The target is the molecular chaperone Tir from Noviherbaspirillum, and the sequence used here may be a single domain of it.

Target sequence: MTANYRYLIEDFCKLCGLENSGQIMRGGPVVVDGSMFSLIYSETVNPDIMFIYCDCGDVPLGRQADAYKALLEANLFLYTGTGPSFTVSDETGRVLLVDQYPLRDKSAPEELRNVLSQLAALAKEWRTDHFLEKSASRFRSSSARIPGLNWPS

Starting binder, a 63-residue minibinder: KVKISKEQFLFFPYLFYKVLLRFLRIRGKSTEEAIEKVEEEFEEILEEYENSEDDEFEVNVAN

In silico complex, binder last:
């Protein structure tokens, strides 16, 4: 419902000390923990869901295939039926982390703040090493962890 | 406070509505009237930002 979205964004802004809830509700970005988000709602599309988009940045040009594979592997780890997903914009080639947030009759701005912080942490992990460094990636499958098993390269 | 260019600012609403409209048309669950309403919502938002006299926009930064 449009009112539930409006109340949530207004309460979120109050919680976080933000002055321009109207900008957010018109699709403008908000920065949380260093990551840029869009919190989009359309009653016509789905009156019960707010859509979350997080800009994670570029794909490393010299390693695109490896990076895309790492993003797909991360998605498998994140999959719980409705969990967040890493995507690549067909227009810009940038990585977007996307999620759905169910709207409730009672506003829960602290819950939203926690969700955004969790997504921002994933986006920051991506920006740090693009999930391509052995020691940094918790989402990557590694043949070194399974003795005797070799995957075709 | 952080300022970003109009182009960076418009990226998010543009992306959202573009993806959303494509989803609505592919899934076939929405009437043409509903799709046109969403298109109108997007065009109004985009026009408001594009017609702004400002070349930069302050964005909300959470603590």
């Amino acid at each position: 419902m449009t009112a539930n979205y409006r109340y949530l964004i207004e309460d979120f802004c109050k919680l976080c000390g933000l002055e321009n809830s109207g900008q957010i509700m018109r699709g403008g970005p908000v920065v949380v923990d260093g990551s840029m988000f869009s919190l989009i709602y359309s009653e016509t599309v789905n009156p019960d869901i707010m859509f979350i988009y997080c800009d994670c940045g570029d794909v490393p040009l010299g390693r695109q295939a490896d990076a895309y594979k790492a993003l797909l592997e991360a998605n498998l780890f994140l999959y719980t039926g409705t969990g967040p997903s890493f995507t690549v914009s067909d227009e810009t080639g940038r990585v977007l982390l996307v999620d759905q947030y169910p709207l409730r009759d009672k506003s829960a701005p602290e819950e939203l703040r926690n969700v955004l912080s969790q997504l921002a942490a994933l986006a920051k992990e991506w920006r740090t090493d693009h999930f391509l460094e052995k020691s940094a990636s918790r989402f990557r499958s590694s043949s070194a962890r399974i003795p005797g098993l070799n995957w075709p390269s | 406070k952080v300022k970003i260019s109009k182009e960076q600012f418009l990226f998010f609403p543009y992306l959202f509505y573009k993806v959303l409209l494509r989803f609505l048309r592919i899934r076939g669950k929405s009437t043409e009237e509903a799709i046109e309403k969403v298109e109108e919502e997007f065009e109004e938002i985009l026009e408001e930002y594009e017609n702004s006299e400002d070349d930069e926009f302050e964005v909300n930064v959470a603590n």

The site is a largely hydrophobic stretch of the target's strands, including V31, M36, I40 and Y53, bordered by loops and helices that supply P29, V45 and the charged R26, D90 and E91. The binder meets it with its first helix, part of its second, and a C-terminal strand and tail. All structures and effects described here come from computation, with no experimental measurement.

Substitutions are always in the binder, and each variant is made from and compared with the incumbent, the best design so far.

## Variant 1: F12N

The binder's F12, in the first helix, rests against target P29, M36 and D55. Replacing it with asparagine is expected to reduce affinity. The variant has no reliably modelled pose, but a small polar amide is probably a poor stand-in for a ring on this mostly nonpolar patch.

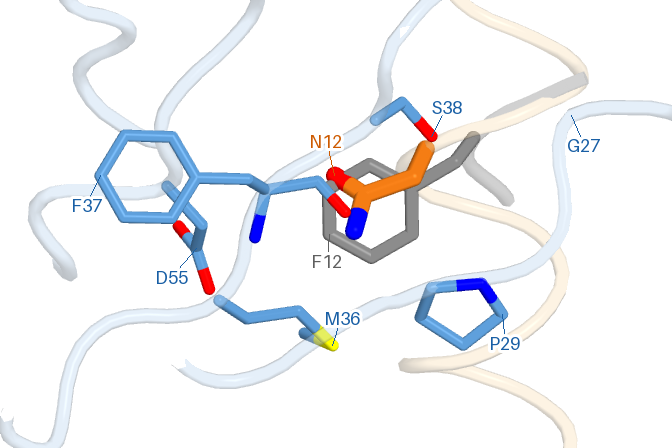
F12N is shown near target P29, M36 and D55, with the old side chain gray, the new one orange and target residues blue. Here and below, any dashes link polar atoms that lie close in one sampled model; some don't hold up in repeat predictions, and the text doesn't count them.

## Variant 2: Y14F+E48Q

Binder Y14 lies against target E91, while E48, in the second helix, forms a salt bridge with target R26. Predicted affinity decreases, and the binding geometry becomes uncertain. Neutralizing E48 would remove a charge pair and losing the tyrosine hydroxyl would leave E91 a less polar neighbor, so either could be responsible.

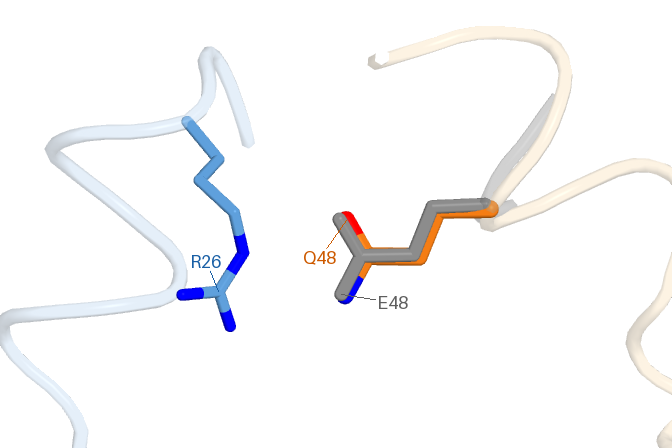
E48Q is shown with target R26.

## Variant 3: A34Y

In the binder's second helix, A34 only grazes target T44. With tyrosine there, predicted affinity is essentially unchanged. The new side chain touches T44 and hydrogen bonds to it, and binder Y14 gains a hydrogen bond to target E91. Added contacts evidently need not improve a design, and the starting sequence remains the incumbent.

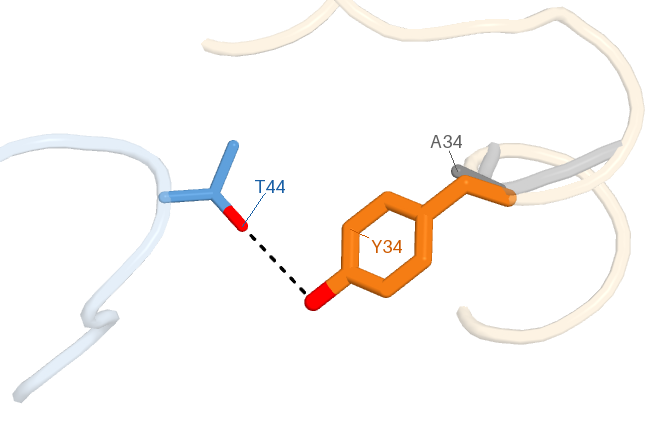
A34Y is shown beside target T44, with the old binder superimposed on the new pose.

## Variant 4: L24Y+Y49E+V61T

Binder L24 contacts target V45, Y49 brushes target Q23 and R26, and V61 in the tail sits on target V31. This combination is predicted to weaken binding greatly. No dependable pose emerges. Two aliphatic side chains facing valines have become more polar, a plausible cost, though Y49E may also contribute.

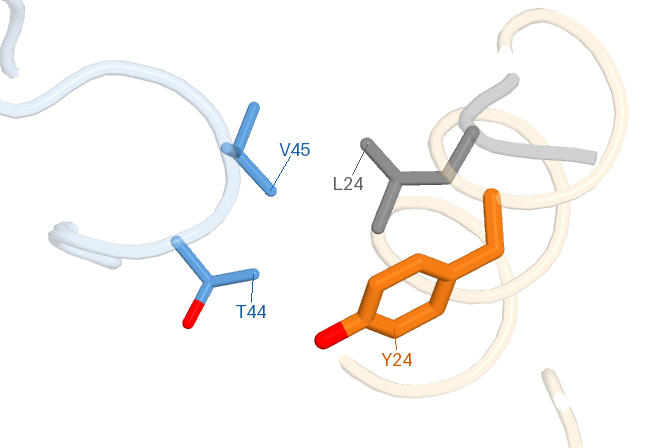
L24Y is shown near target T44 and V45.

## Variant 5: F9K

The ring of binder F9 covers target Q23, G28 and P29. The lysine variant ranks far worse and cannot be placed with confidence. Glycine and proline offer a surface that suits a flat ring, and a flexible, charged chain probably covers it poorly.

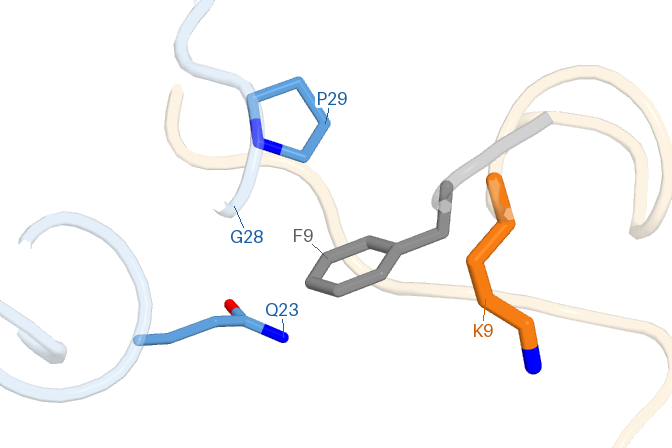
F9K is shown with target Q23, G28 and P29.

## Variant 6: F16R

Binder F16, midway along the first helix, leans on target I40. With arginine in its place, predicted affinity increases sharply, and this variant becomes the incumbent.

R16 keeps the I40 contact and adds a hydrogen bond to the backbone of target Y41. Arginine seems to suit the spot because its hydrocarbon stem can lie on isoleucine while its tip reaches a backbone carbonyl. Elsewhere, binder V19 meets target I40, and binder Y14 and N63 hydrogen bond to target E91 and the C16 backbone, respectively. Binder L15 leaves target L96.

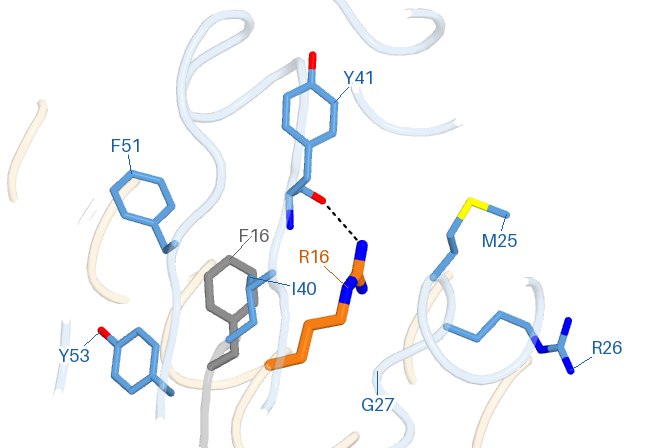
F16R is shown among target residues including I40, Y41 and Y53.

## Variant 7: F9Y+R16I+K29R

In the incumbent, F9 covers target Q23, G28 and P29, R16 engages target I40 and Y41, and the loop residue K29 hydrogen bonds to the backbone of target V45. Predicted affinity is much lower after the three substitutions, and the pose is unreliable. Isoleucine cannot make arginine's side-chain hydrogen bond, which is one likely cost, but the other two changes are not cleared.

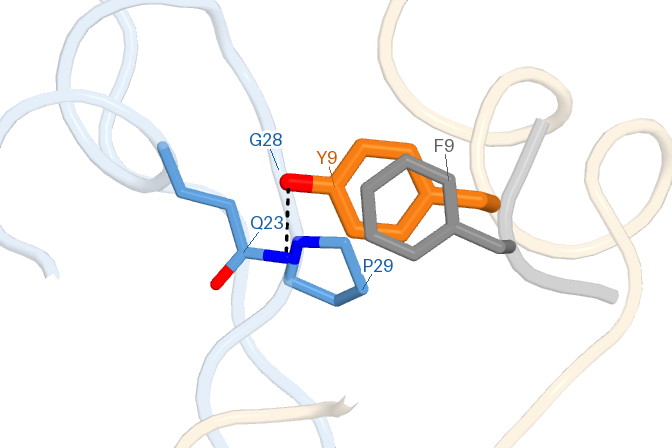
F9Y is shown with target Q23, G28 and P29.

## Variant 8: Y14H+F23E

Binder Y14 touches and hydrogen bonds to target E91, and binder F23 sits against target V45 and F51. The pair is expected to enhance affinity, so both join F16R in the incumbent.

H14 has no persistent target contact, while E23 still touches F51. Binder F12, L15 and K37 gain contacts with target S38, I40 and T44, respectively, as binder I4, F9 and P13 lose theirs with target M36, G28 and G27. The binder may settle slightly differently, but the contacts do not clearly explain the gain or assign it to either substitution.

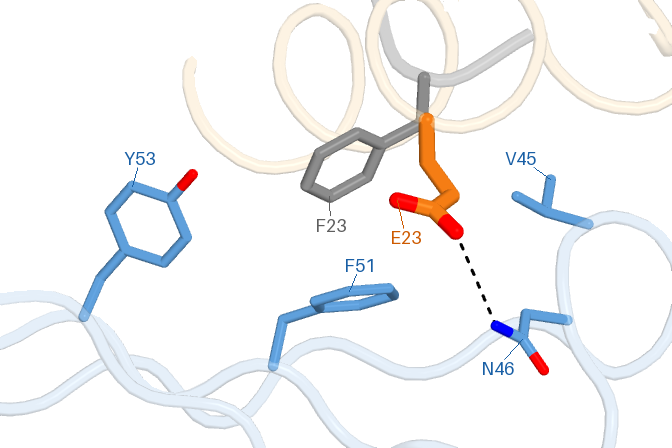
F23E is shown near target V45, N46, F51 and Y53.

## Variant 9: F11W+N60P+A62V

Binder F11 contacts target T92. In the tail, N60 touches target L18, N20, I24 and V30 and hydrogen bonds to Q23 and the N20 backbone, while A62 touches target C16 and V32. Both tail residues pair with target V31 through backbone hydrogen bonds. Predicted affinity is higher with these substitutions, and all three are carried forward.

W11 only skims target E91, T92 and L96. P60 gives up the asparagine's polar contacts but retains L18, I24, V30 and the V31 pairing. V62 additionally reaches target L18 and R113 and makes a backbone hydrogen bond with D33, while binder V59 gains target V30 and M36. A stiffer, more hydrophobic tail fitting along the target's strand is a reasonable explanation, although no substitution is tested alone.

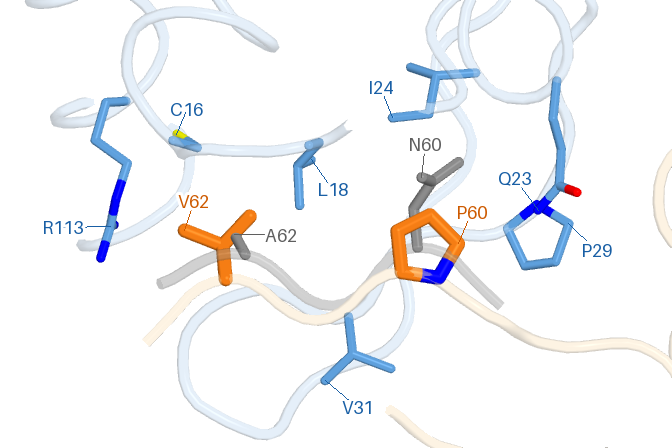
N60P and A62V are shown with target residues including C16, L18, I24, V31 and R113.

## Variant 10: F12H+V19L+E48W

Binder F12 now spans target G28, P29, M36 and S38, V19 contacts target I40 and Y53, and E48 pairs with target R26. Here predicted affinity falls steeply.

H12 keeps only P29 and M36, L19 keeps only Y53, and W48 lies against R26 without a salt bridge. Binder L15 also loses target I40. New hydrogen bonds form elsewhere but apparently do not compensate. The result fits the earlier losses involving positions 12 and 48, without singling out either.

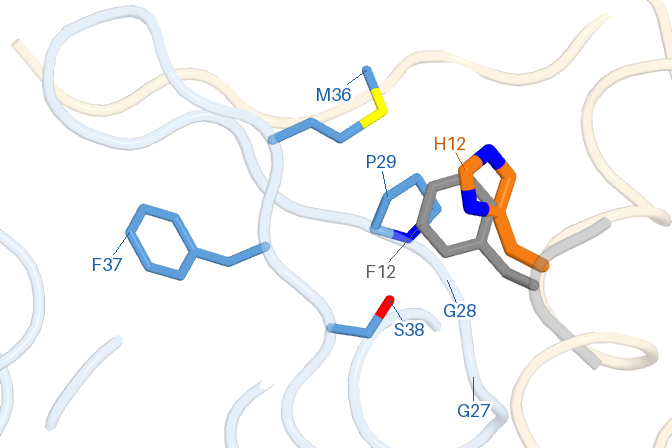
F12H is shown near target G28, P29, M36 and S38.

## Variant 11: V2I+E47N+E58D

Neither V2 nor E47 of the binder makes lasting contact with the target, and E58 barely reaches target Q23. The variant ranks about level with the incumbent and is not adopted. I2 picks up target V31 and D58 makes a backbone hydrogen bond to Q23, but these additions appear to matter little.

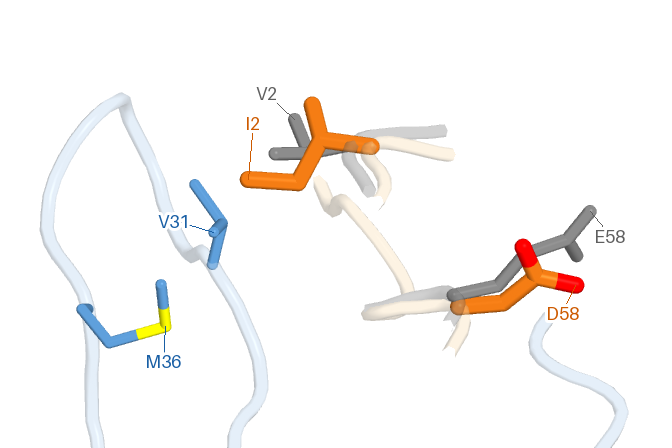
E58D and V2I are shown with target V31 and M36.

## Variant 12: E43M

E43, in the binder's second helix, has no regular partner on the target. Methionine leaves predicted affinity about where it was. It makes no lasting contact either, so its hydrophobicity probably has nothing to act on.

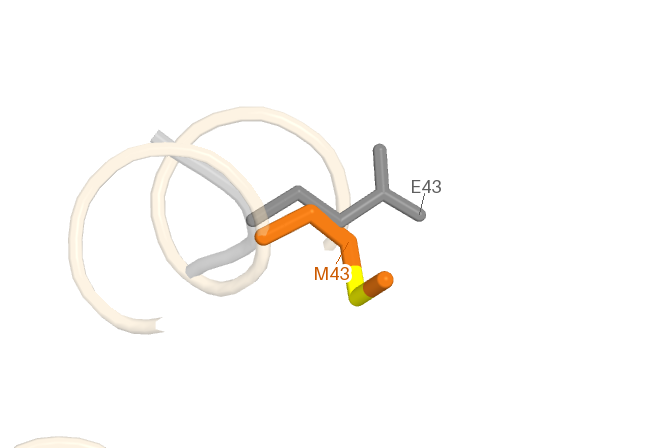
E43M is shown with no target residue close enough to draw.

## Variant 13: F42H

The neighboring binder residue F42 also lacks a steady target contact. Histidine has no appreciable effect on predicted affinity. It too stays off the target, and the loss of the contact between binder F12 and target G28 seems tolerable.

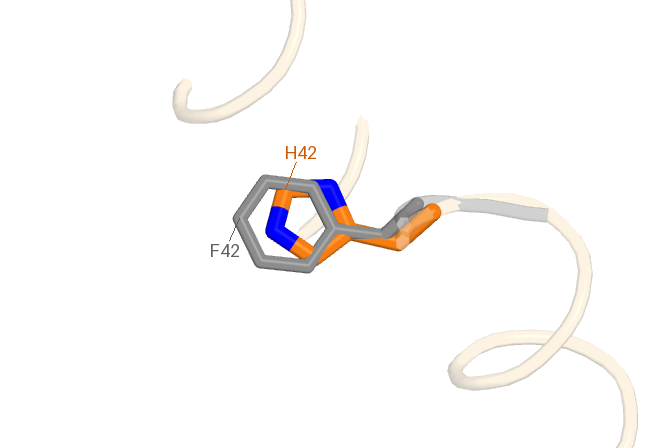
F42H is shown without target residues, as none is near enough.

## Variant 14: R16I+L20W+R22N

Binder R16 engages target I40 and the Y41 backbone, L20 contacts target I40, S42 and V45, and R22 grazes target Y53 and D90. Together, the substitutions are expected to reduce affinity substantially.

I16 still touches I40 but lacks the hydrogen bond, and N22 makes no stable contact. W20 loses I40, as do binder L15 and V19, and binder I45 leaves target R26. The bulky tryptophan may displace the helix, and the missing hydrogen bond may add to the cost. Both variants containing R16I fare badly, though each carries other changes.

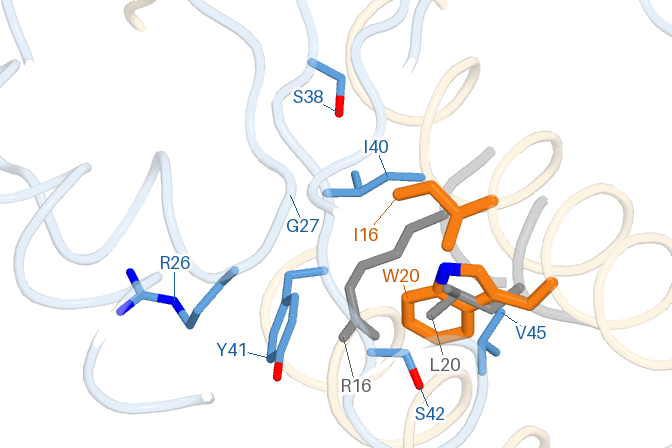
L20W and R16I are shown with target residues including I40, Y41, S42 and V45.

## Variant 15: P13A+V38L

Binder P13 has no consistent target contact in the incumbent, and V38 lightly touches target V45. This pair is predicted to weaken binding.

A13 grazes target G27 and L38 sits more fully on V45. Despite a few other gains, binder F12 loses target G28 and S38, and binder L15 loses target I40. Either substitution might shift the first helix away from its preferred fit.

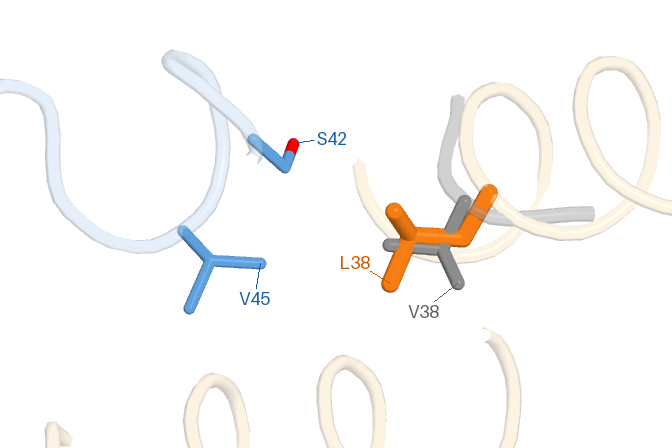
V38L is shown near target S42 and V45.

## Variant 16: E47N+E58D

Binder E47 stays clear of the target and E58 just brushes target Q23. Without the accompanying V2I of variant 11, these substitutions again leave predicted affinity effectively the same. N47 remains unengaged and D58 only grazes Q23, suggesting that neither side chain bears much load.

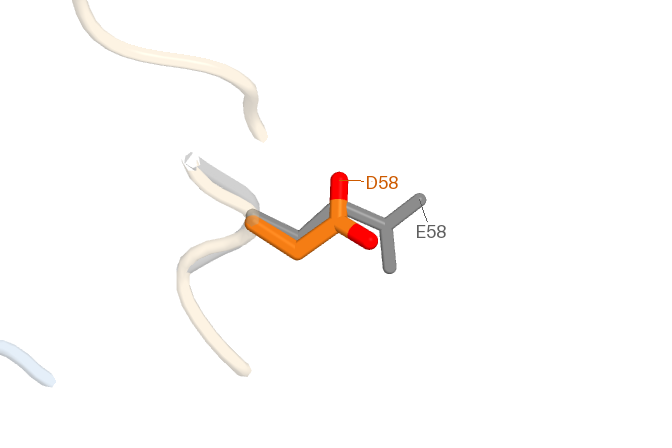
E58D is shown with no target residue within drawing range.

## Variant 17: E53D+E58D

E53 sits in a binder loop without a lasting target contact, and E58 is marginally in touch with target Q23. Shortening both to aspartate yields a similar rank. Charges and contacts are preserved, which probably explains why, and the incumbent stands.

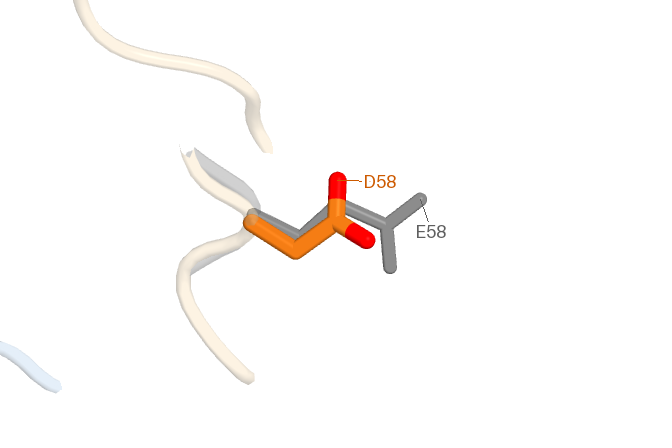
E58D is shown alone, with no target residue close enough to include.

## The overall best design

The best design is variant 9, carrying F11W+Y14H+F16R+F23E+N60P+A62V. Its interface is modelled with confidence, and its predicted affinity is far higher than that of the starting binder.

Final sequence: KVKISKEQFLWFPHLRYKVLLRELRIRGKSTEEAIEKVEEEFEEILEEYENSEDDEFEVPVVN

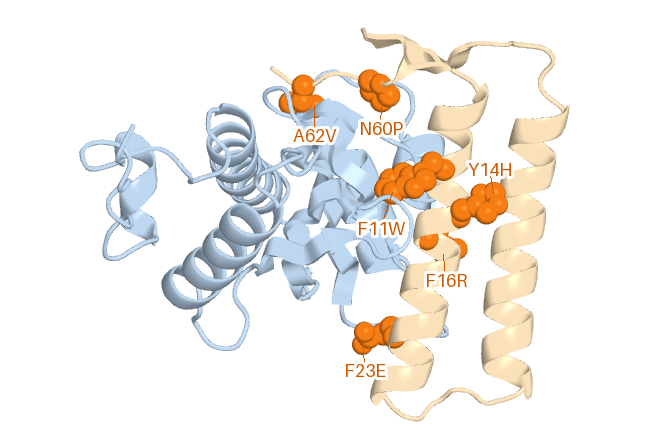
The whole final complex is shown with the target pale blue, the binder pale orange and side chains that differ from the start as orange spheres.

## What this target wants from a binder

The predictions favor a first helix with phenylalanines at positions 9 and 12 over the target's P29 region, and aliphatic residues at 15, 19, 20 and 24 along target I40, Y53 and V45. The clearest single gain is arginine at binder position 16, which combines nonpolar contact with a hydrogen bond to the target's backbone.

They also favor a hydrophobic tail, V59, P60, V61 and V62, whose backbone pairs with target V31 and D33. Binder K18 and E48 form salt bridges with target E91 and R26, though their individual worth is untested.

The changes to avoid, according to the predictions, are lysine at binder position 9 and asparagine at 12. On the weaker evidence of combined substitutions, it is also best to keep R16 and E48 and to avoid bulkier residues at 19, 20 and 24. The substitutions tried at the peripheral binder positions 2, 34, 42, 43, 47, 53 and 58 make little predicted difference, even when they add contacts.